The target was a HIT family protein from Xylanibacter rodentium.

Target sequence: MKSDPKNCLYCQNNETLKSLMIEVAKLSVSRVFIFKEQTYRGRCLVAYNGHVDDLNLMSDDERNAFMADVANVTRAMQKIFNPAKINYGAYSDTLEHLHFHLIPKYEDGPDFGGVFRMNPKQVYLTDEEYAQMAEALKKEL

Starting minibinder: SSQAELQRELERLQRDVEREIKRLEAAGDDDGLSEYKQEAIIEVVKLAKRAQTPENRRLGYDIPIGAAIAENPPFARLLDMI

Backbone model:
Amino acid sequence: MKSDPKNCLYCQNNETLKSLMIEVAKLSVSRVFIFKEQTYRGRCLVAYNGHVDDLNLMSDDERNAFMADVANVTRAMQKIFNPAKINYGAYSDTLEHLHFHLIPKYEDGPDFGGVFRMNPKQVYLTDEEYAQMAEALKKEL
Amino acid sequence: SSQAELQRELERLQRDVEREIKRLEAAGDDDGLSEYKQEAIIEVVKLAKRAQTPENRRLGYDIPIGAAIAENPPFARLLDMI
């Protein structure tokens, strides 16, 4: 499972991936998605293009490019959502495909001052709201 | 569908997820486990969306079904691959 691209939702671009997130753009070495669960409004995910488990398994150039992609998404999110802070998490104990969750936090919003929840309160937007968010992000990338 | 019906569907799904993950883990069926988890994620998302009301959306499912999904251990196991 962990090392097999056939079981990787990012490699396969399968229905599970589409149920969880919306692809916004292709970046230099990654793809950026809106995560459909939006308790932290504006939550994005940046997934490396290759099926690679961790930061030490990329070349220095590709690792630097990946983190630059993350930073570019951060800049876009700051402009669009004006969060107080962005939190970052790289998890996935059972899937060896490197990705970061980018979690905007707001002073009056959920979990400010604490650790964000991977599986929070289950807030979903309308299709129109997702489309507007995707367009806004795309314009800044 | 009523919130009571959605709660019963959630409870059935919880039992199915717990049983199937245990069975697949005991069998050492890593491919089957991955496939099942991915299929189950789709069903959890469908249920979560059906349970959302305008009030619950604004409050982030602070009450029953959203919180039950978010904090339920069998459903948390589905997300260890995200």

All structures and outcomes here were predicted rather than measured, and real binding may differ.

## V45T and L59W

We begin with V45T and L59W. Binder V45, in helix 2, rested against target Y124, while L59, in helix 3, had no lasting contact with the target. This variant was predicted to associate far less readily than the starting design, which remained the parent sequence, meaning the best so far. No reliable complex emerged. Threonine's hydroxyl may have suited the tyrosine ring poorly, or the bulky tryptophan may have disturbed the binder's fold.

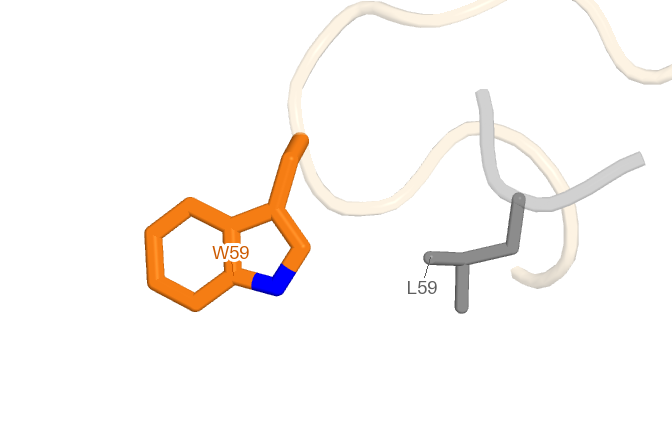
L59W overlaid on the parent pose, with the old side chain gray and the new one orange; target residues, blue in close-ups, are too distant to appear here. In every panel, a dashed line is a polar contact in that particular model; the text goes by what most predictions agree on, which may be fewer bonds.

## S34A and A48I

Both S34A and A48I fell in helix 2, where S34 touched target N7 and A48 lay against target Y124. Predicted binding dropped sharply, and the binder could not be placed with confidence. A branched isoleucine might not fit where alanine sat, although losing the serine hydroxyl could also have mattered.

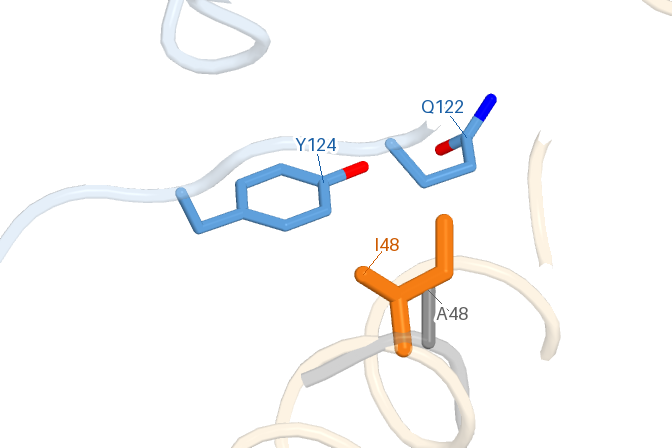
A48I overlaid on the parent pose, beside target Q122 and Y124.

## R57I and I82Y

Next came R57I and I82Y. In helix 3, R57 formed a salt bridge with target E129 but also sat near the positive target R41. The binder's last residue, I82, packed against target L20 and F35, its backbone hydrogen-bonding to target H99.

The modelled interaction was essentially unaffected, so the parent sequence stayed. I57 made no steady contact, whereas Y82 kept the old contacts, reached target M118, and added hydrogen bonds to target H101 and N119. Gains and losses may have cancelled, or neither replacement mattered much.

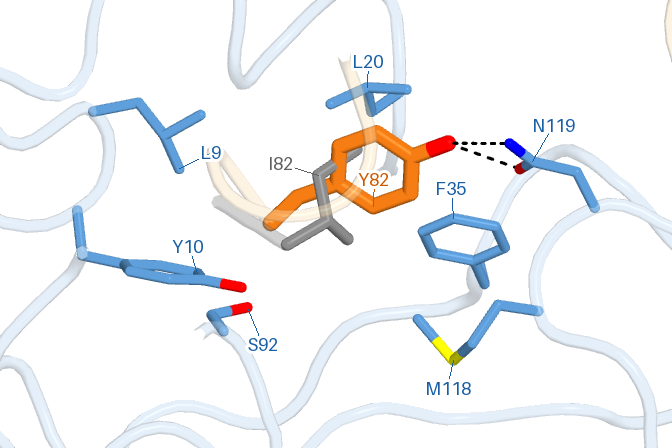
I82Y among target L9, L20, F35, M118 and N119.

## K49V and D62E

This variant combined K49V and D62E. Binder K49, in helix 2, leaned on target Y124 near the like-charged target K36, and loop residue D62 formed a salt bridge with target K121. The prediction was a large regression from the parent sequence, with no dependable pose. Valine may have been too short to cover the tyrosine, or glutamate's extra carbon may have misplaced the charge.

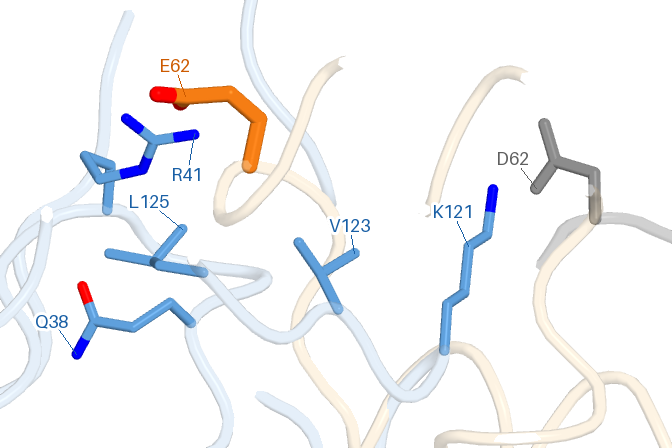
D62E overlaid on the parent pose, near target R41, K121 and V123.

## Q38N and Q52L

Q38N and Q52L changed two glutamines in helix 2. Q38 hydrogen-bonded to target N7, N14 and T16, while Q52 lay against target Y124 and bonded to its backbone. Computed affinity came out far behind the parent sequence, and the binding geometry was uncertain. Asparagine shortens the amide's reach and leucine has no amide, so either could have broken hydrogen bonds.

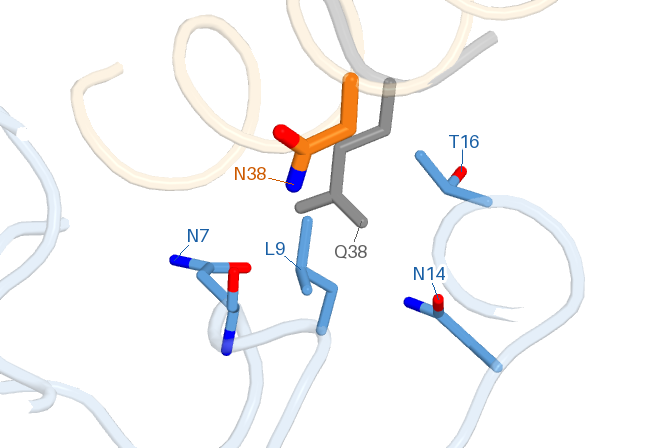
Q38N overlaid on the parent pose, with target N7, L9, N14 and T16.

## R57Y and A70V

With R57Y and A70V, the changes fell on the arginine paired with target E129 and on a helix 4 alanine nestled against target N119 and P120. The predicted interaction lost much of its strength, and no trustworthy pose remained. Since an earlier variant had tolerated losing R57, crowding by valine is a reasonable suspicion, but the tyrosine cannot be cleared.

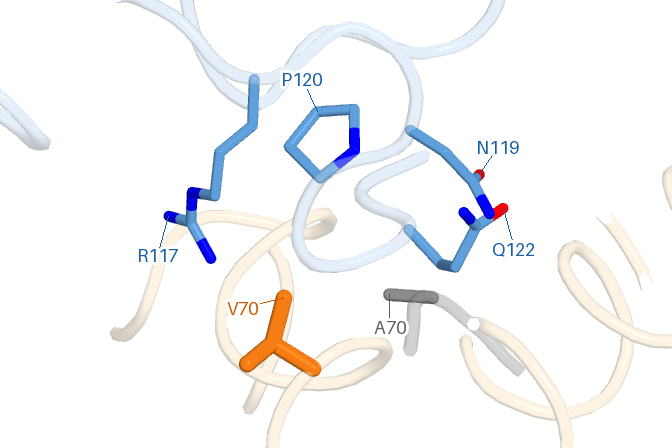
A70V overlaid on the parent pose, with target R117, N119, P120 and Q122.

## Q52E and I69L

Q52E put a charge on the residue bonded to the backbone of target Y124, and I69L reshaped a helix 4 side chain touching target Q122. The variant was predicted to associate much less readily than the parent sequence. Its placement was unreliable, but chemistry offers a possible reason: charged glutamate cannot donate a hydrogen bond to a backbone carbonyl as glutamine can. Leucine's different branching may also have contributed.

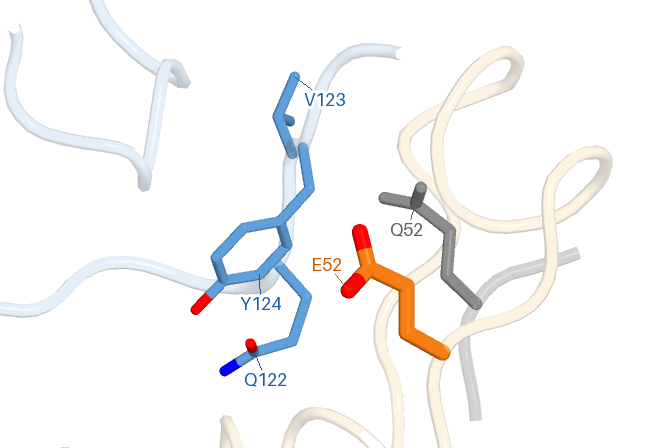
Q52E beside target Q122, V123 and Y124.

## K37E and A48E

K37E and A48E brought glutamates into helix 2. K37 had no steady partner on the target, and A48 touched target Y124. Expected binding was greatly reduced, and no convincing complex formed. As with A48I, a larger side chain may have crowded the tyrosine, though the charge reversal at binder position 37 clouded that reading.

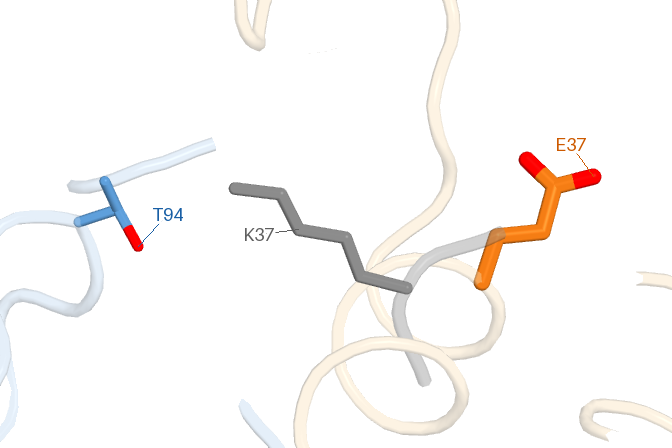
K37E overlaid on the parent pose, near target T94.

## K49E and Q52N

Now consider K49E and Q52N. Both old side chains touched target Y124, with K49 close to target K36 and Q52 bonded to the tyrosine's backbone. The modelled interaction benefited, and this variant became the parent sequence.

E49 formed a salt bridge with target K36 while staying against Y124. N52 switched partners, bonding to the backbone of target K121 and touching Q122. Binder V44, A48 and I65 also closed around target K121, although R57 lost its salt bridge. Turning repulsion into attraction is an appealing explanation, but the shorter amide may share the credit.

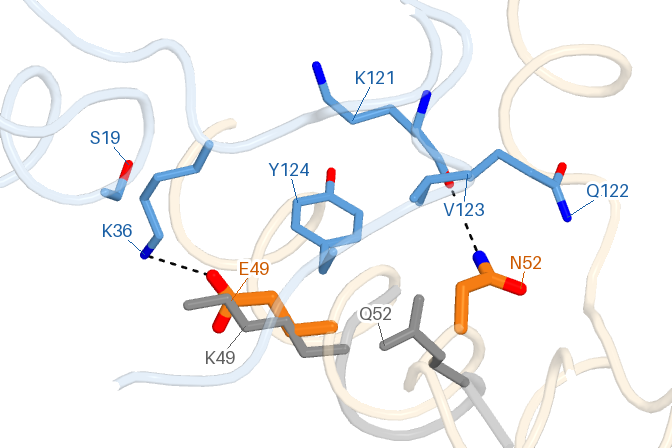
Q52N and K49E with target K36, K121, Q122 and Y124.

## A48V and D62N

On that new background came A48V and D62N. A48 now touched target K121 and Y124, and D62 hydrogen-bonded to target Q122. The computed result was a major step back, without a credible pose. Even valine may have been too large at position 48, or neutralizing D62 may have removed a useful charge.

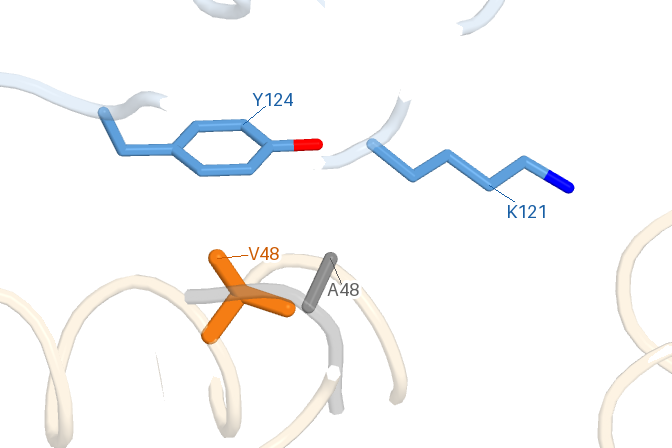
A48V beside target K121 and Y124.

## R58A and L79F

R58A trimmed a helix 3 arginine that had no regular target contact, and L79F enlarged a helix 5 leucine resting on target N119. Predicted affinity came out ahead, and both replacements entered the parent sequence.

F79 spanned target N119 and K121, and binder I69 also reached N119, while A58 stayed out of contact. The broad ring plausibly covered this surface better, despite some lost packing elsewhere around target K121. An indirect effect of R58A remained possible.

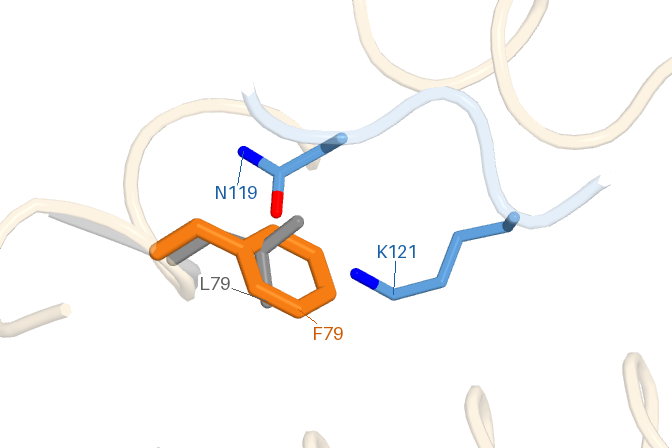
L79F with target N119 and K121.

## K22A and D80S

K22A and D80S lay far apart in sequence. K22, in helix 1, had no stable target contact. D80, in the binder's tail, paired its backbone with target D93 and T94, and also packed and hydrogen-bonded against T94 through its side chain.

The modelled interaction lost strength against the parent sequence. S80 still hydrogen-bonded to target T94, but the backbone pairing and packing disappeared. Aspartate may have held the tail in a shape that serine did not, though K22A was not tested separately.

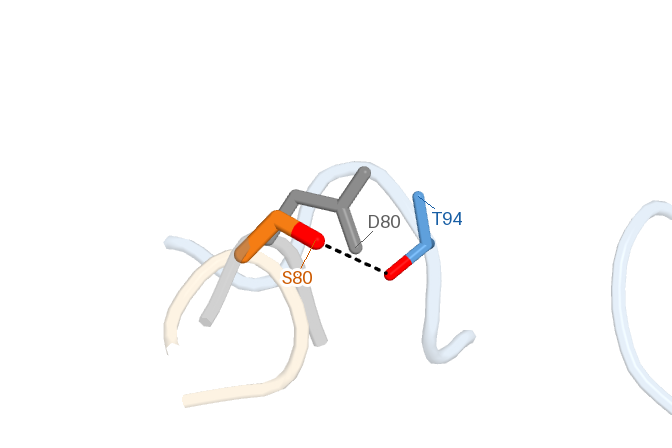
D80S beside target T94.

## D80S and M81N

Here D80S came with M81N, altering both the aspartate paired with target D93 and T94 and its neighbor, whose backbone bonded to target S92 and T94. The variant was expected to associate far less readily than the parent sequence. S80 only grazed the target loop, although N81 touched and hydrogen-bonded to target T94 and L95. Those new bonds apparently could not make up for giving up the aspartate and the hydrophobic methionine.

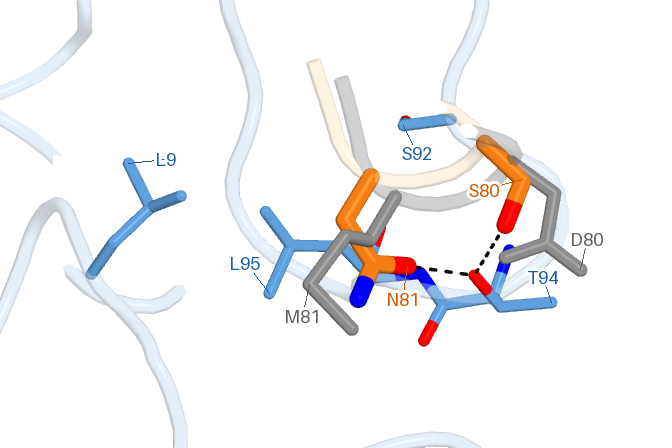
M81N and D80S with target L9, S92, T94 and L95.

## Y36A and D80S

Another variant joined Y36A to D80S. Y36, in helix 2, made no consistent target contact, while D80 held target D93 and T94. Predicted binding fell steeply, leaving the binder's position unresolved. Beyond any cost at the tail, removing a large aromatic side chain might have loosened the binder's own packing.

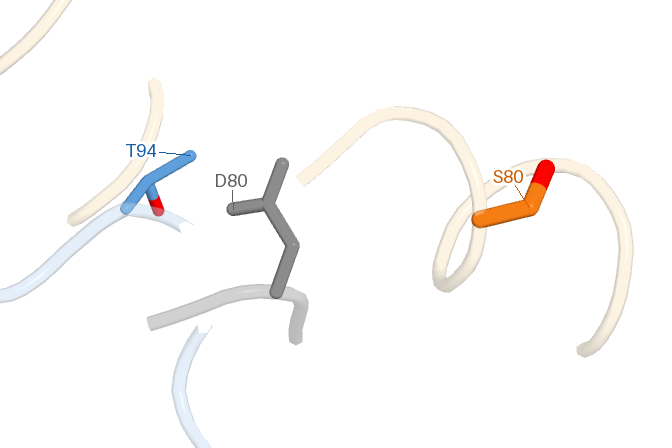
D80S overlaid on the parent pose, beside target T94.

## N52Q and D80K

N52Q restored the original glutamine where asparagine had engaged target K121 and Q122, and D80K reversed the charge beside target D93 and T94. The computed interaction suffered badly, and no pose could be trusted. Lysine might look attractive near a target aspartate, but the parent's contact with D93 ran through the backbone, so shape may have mattered more than charge. Lengthening residue 52 could have added to the loss.

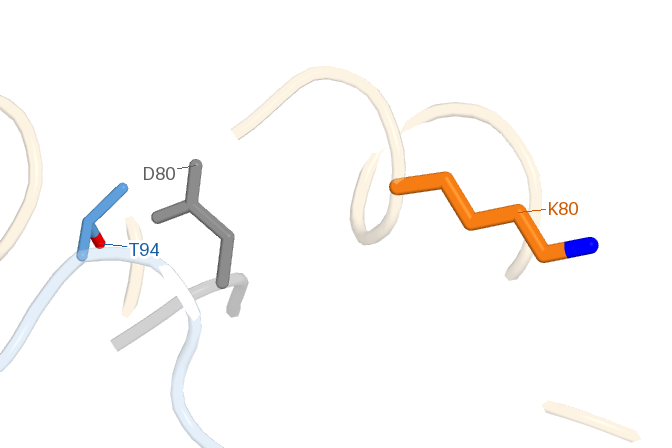
D80K overlaid on the parent pose, beside target T94.

## S34H and I42T

Back in helix 2, the replacements were S34H and I42T. S34 touched target N7, and I42 lay across target E15 and T16. The prediction showed a severe regression from the parent sequence. H34 still touched N7, but T42 merely brushed target T16 and S19. That suggested a cost from lost hydrophobic packing, without excluding one from the larger histidine.

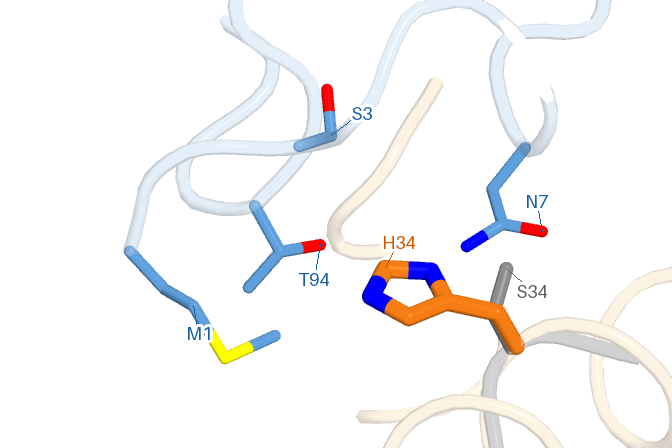
S34H among target M1, S3, N7 and T94.

## S34D and D80K

S34D placed an acid where serine met target N7, while D80K replaced the aspartate holding target D93 and T94. Modelled affinity came out far behind the parent sequence. D34 kept its contact, but K80 hardly reached T94. The binder shifted, and its D31 lost hold of target K6 and N7. A dislodged tail could explain this, as could the new negative charge near D31.

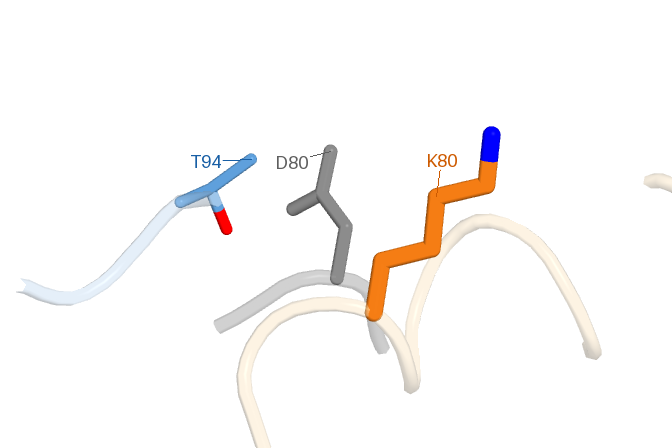
D80K near target T94.

## P64M and I82L

P64M replaced a loop proline with no persistent target contact, and I82L rebranched the terminal side chain lying against target L20 and F35. The predicted interaction weakened greatly, with no well-defined complex. Because position 82 had earlier accommodated tyrosine, losing proline's rigidity may have been the larger problem, but there were no dependable contacts to settle it.

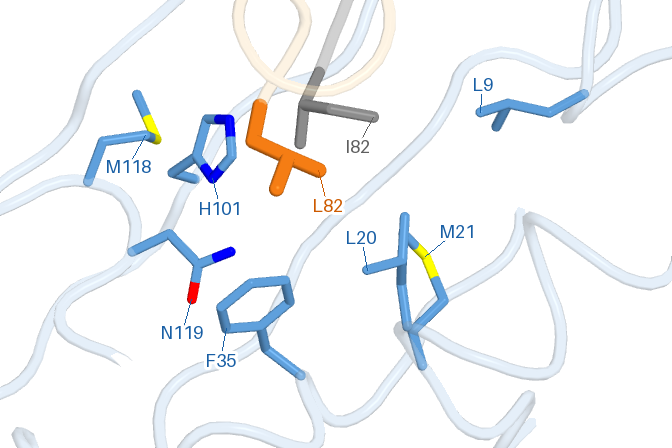
I82L overlaid on the parent pose, among target L9, L20, F35 and H101.

## R57K and R77S

R57K and R77S replaced two arginines. By now R57 touched target V123 and bonded to the backbone of Y124, while R77, in helix 5, had no steady target partner. The variant was predicted to associate more readily and became the parent sequence.

K57 bonded to the backbone of target Q122, and S77 remained out of contact. In the tail, M81 gained packing against target L9, and the I82 backbone bonded to target H99 and H101. Either replacement might have let the tail settle more closely.

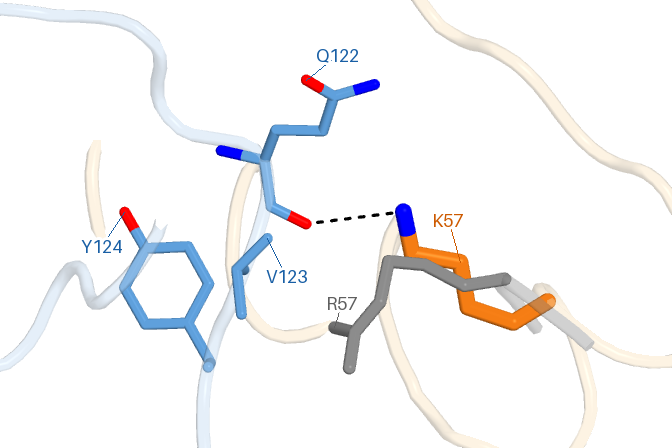
R57K beside target Q122, V123 and Y124.

## What the predictions favored

That last variant was the best overall, with predicted binding far better than at the start. It carried K49E, Q52N, R57K, R58A, R77S and L79F.

Final sequence: SSQAELQRELERLQRDVEREIKRLEAAGDDDGLSEYKQEAIIEVVKLAERANTPENKALGYDIPIGAAIAENPPFASLFDMI

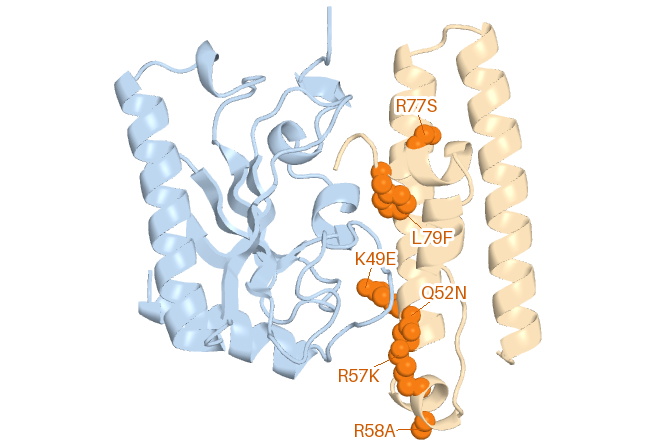
The whole final complex, with the target pale blue, the binder pale orange, and side chains that differ from the start as orange spheres.

So what did this target want? Replacements always came in pairs, so preferences at single positions remain inferences. Along helix 2, the predictions favored keeping an acidic D31 by target K6, the long amide of Q38 among target N7, N14 and T16, and hydrophobic I41 and I42 around target T16. Further along, they favored a small A48 against target K121 and Y124, and an acidic E49 facing target K36.

Around the target loop from N119 to Q122, the favored design offered hydrogen bonds to the backbone from N52 and K57, and nonpolar cover from I65, I69 and the aromatic F79. Its tail kept D80 against target D93 and T94, with hydrophobic M81 on target L9 and L95, and I82 on target L9, L20 and F35.

The predictions argued against enlarging binder A48 or A70, shortening Q38, making I42 or V45 polar, removing the amide at position 52, or replacing D62 or D80. They also counselled care with binder Y36, L59 and P64, which had no steady target contact but may have supported the shape that presented the interface.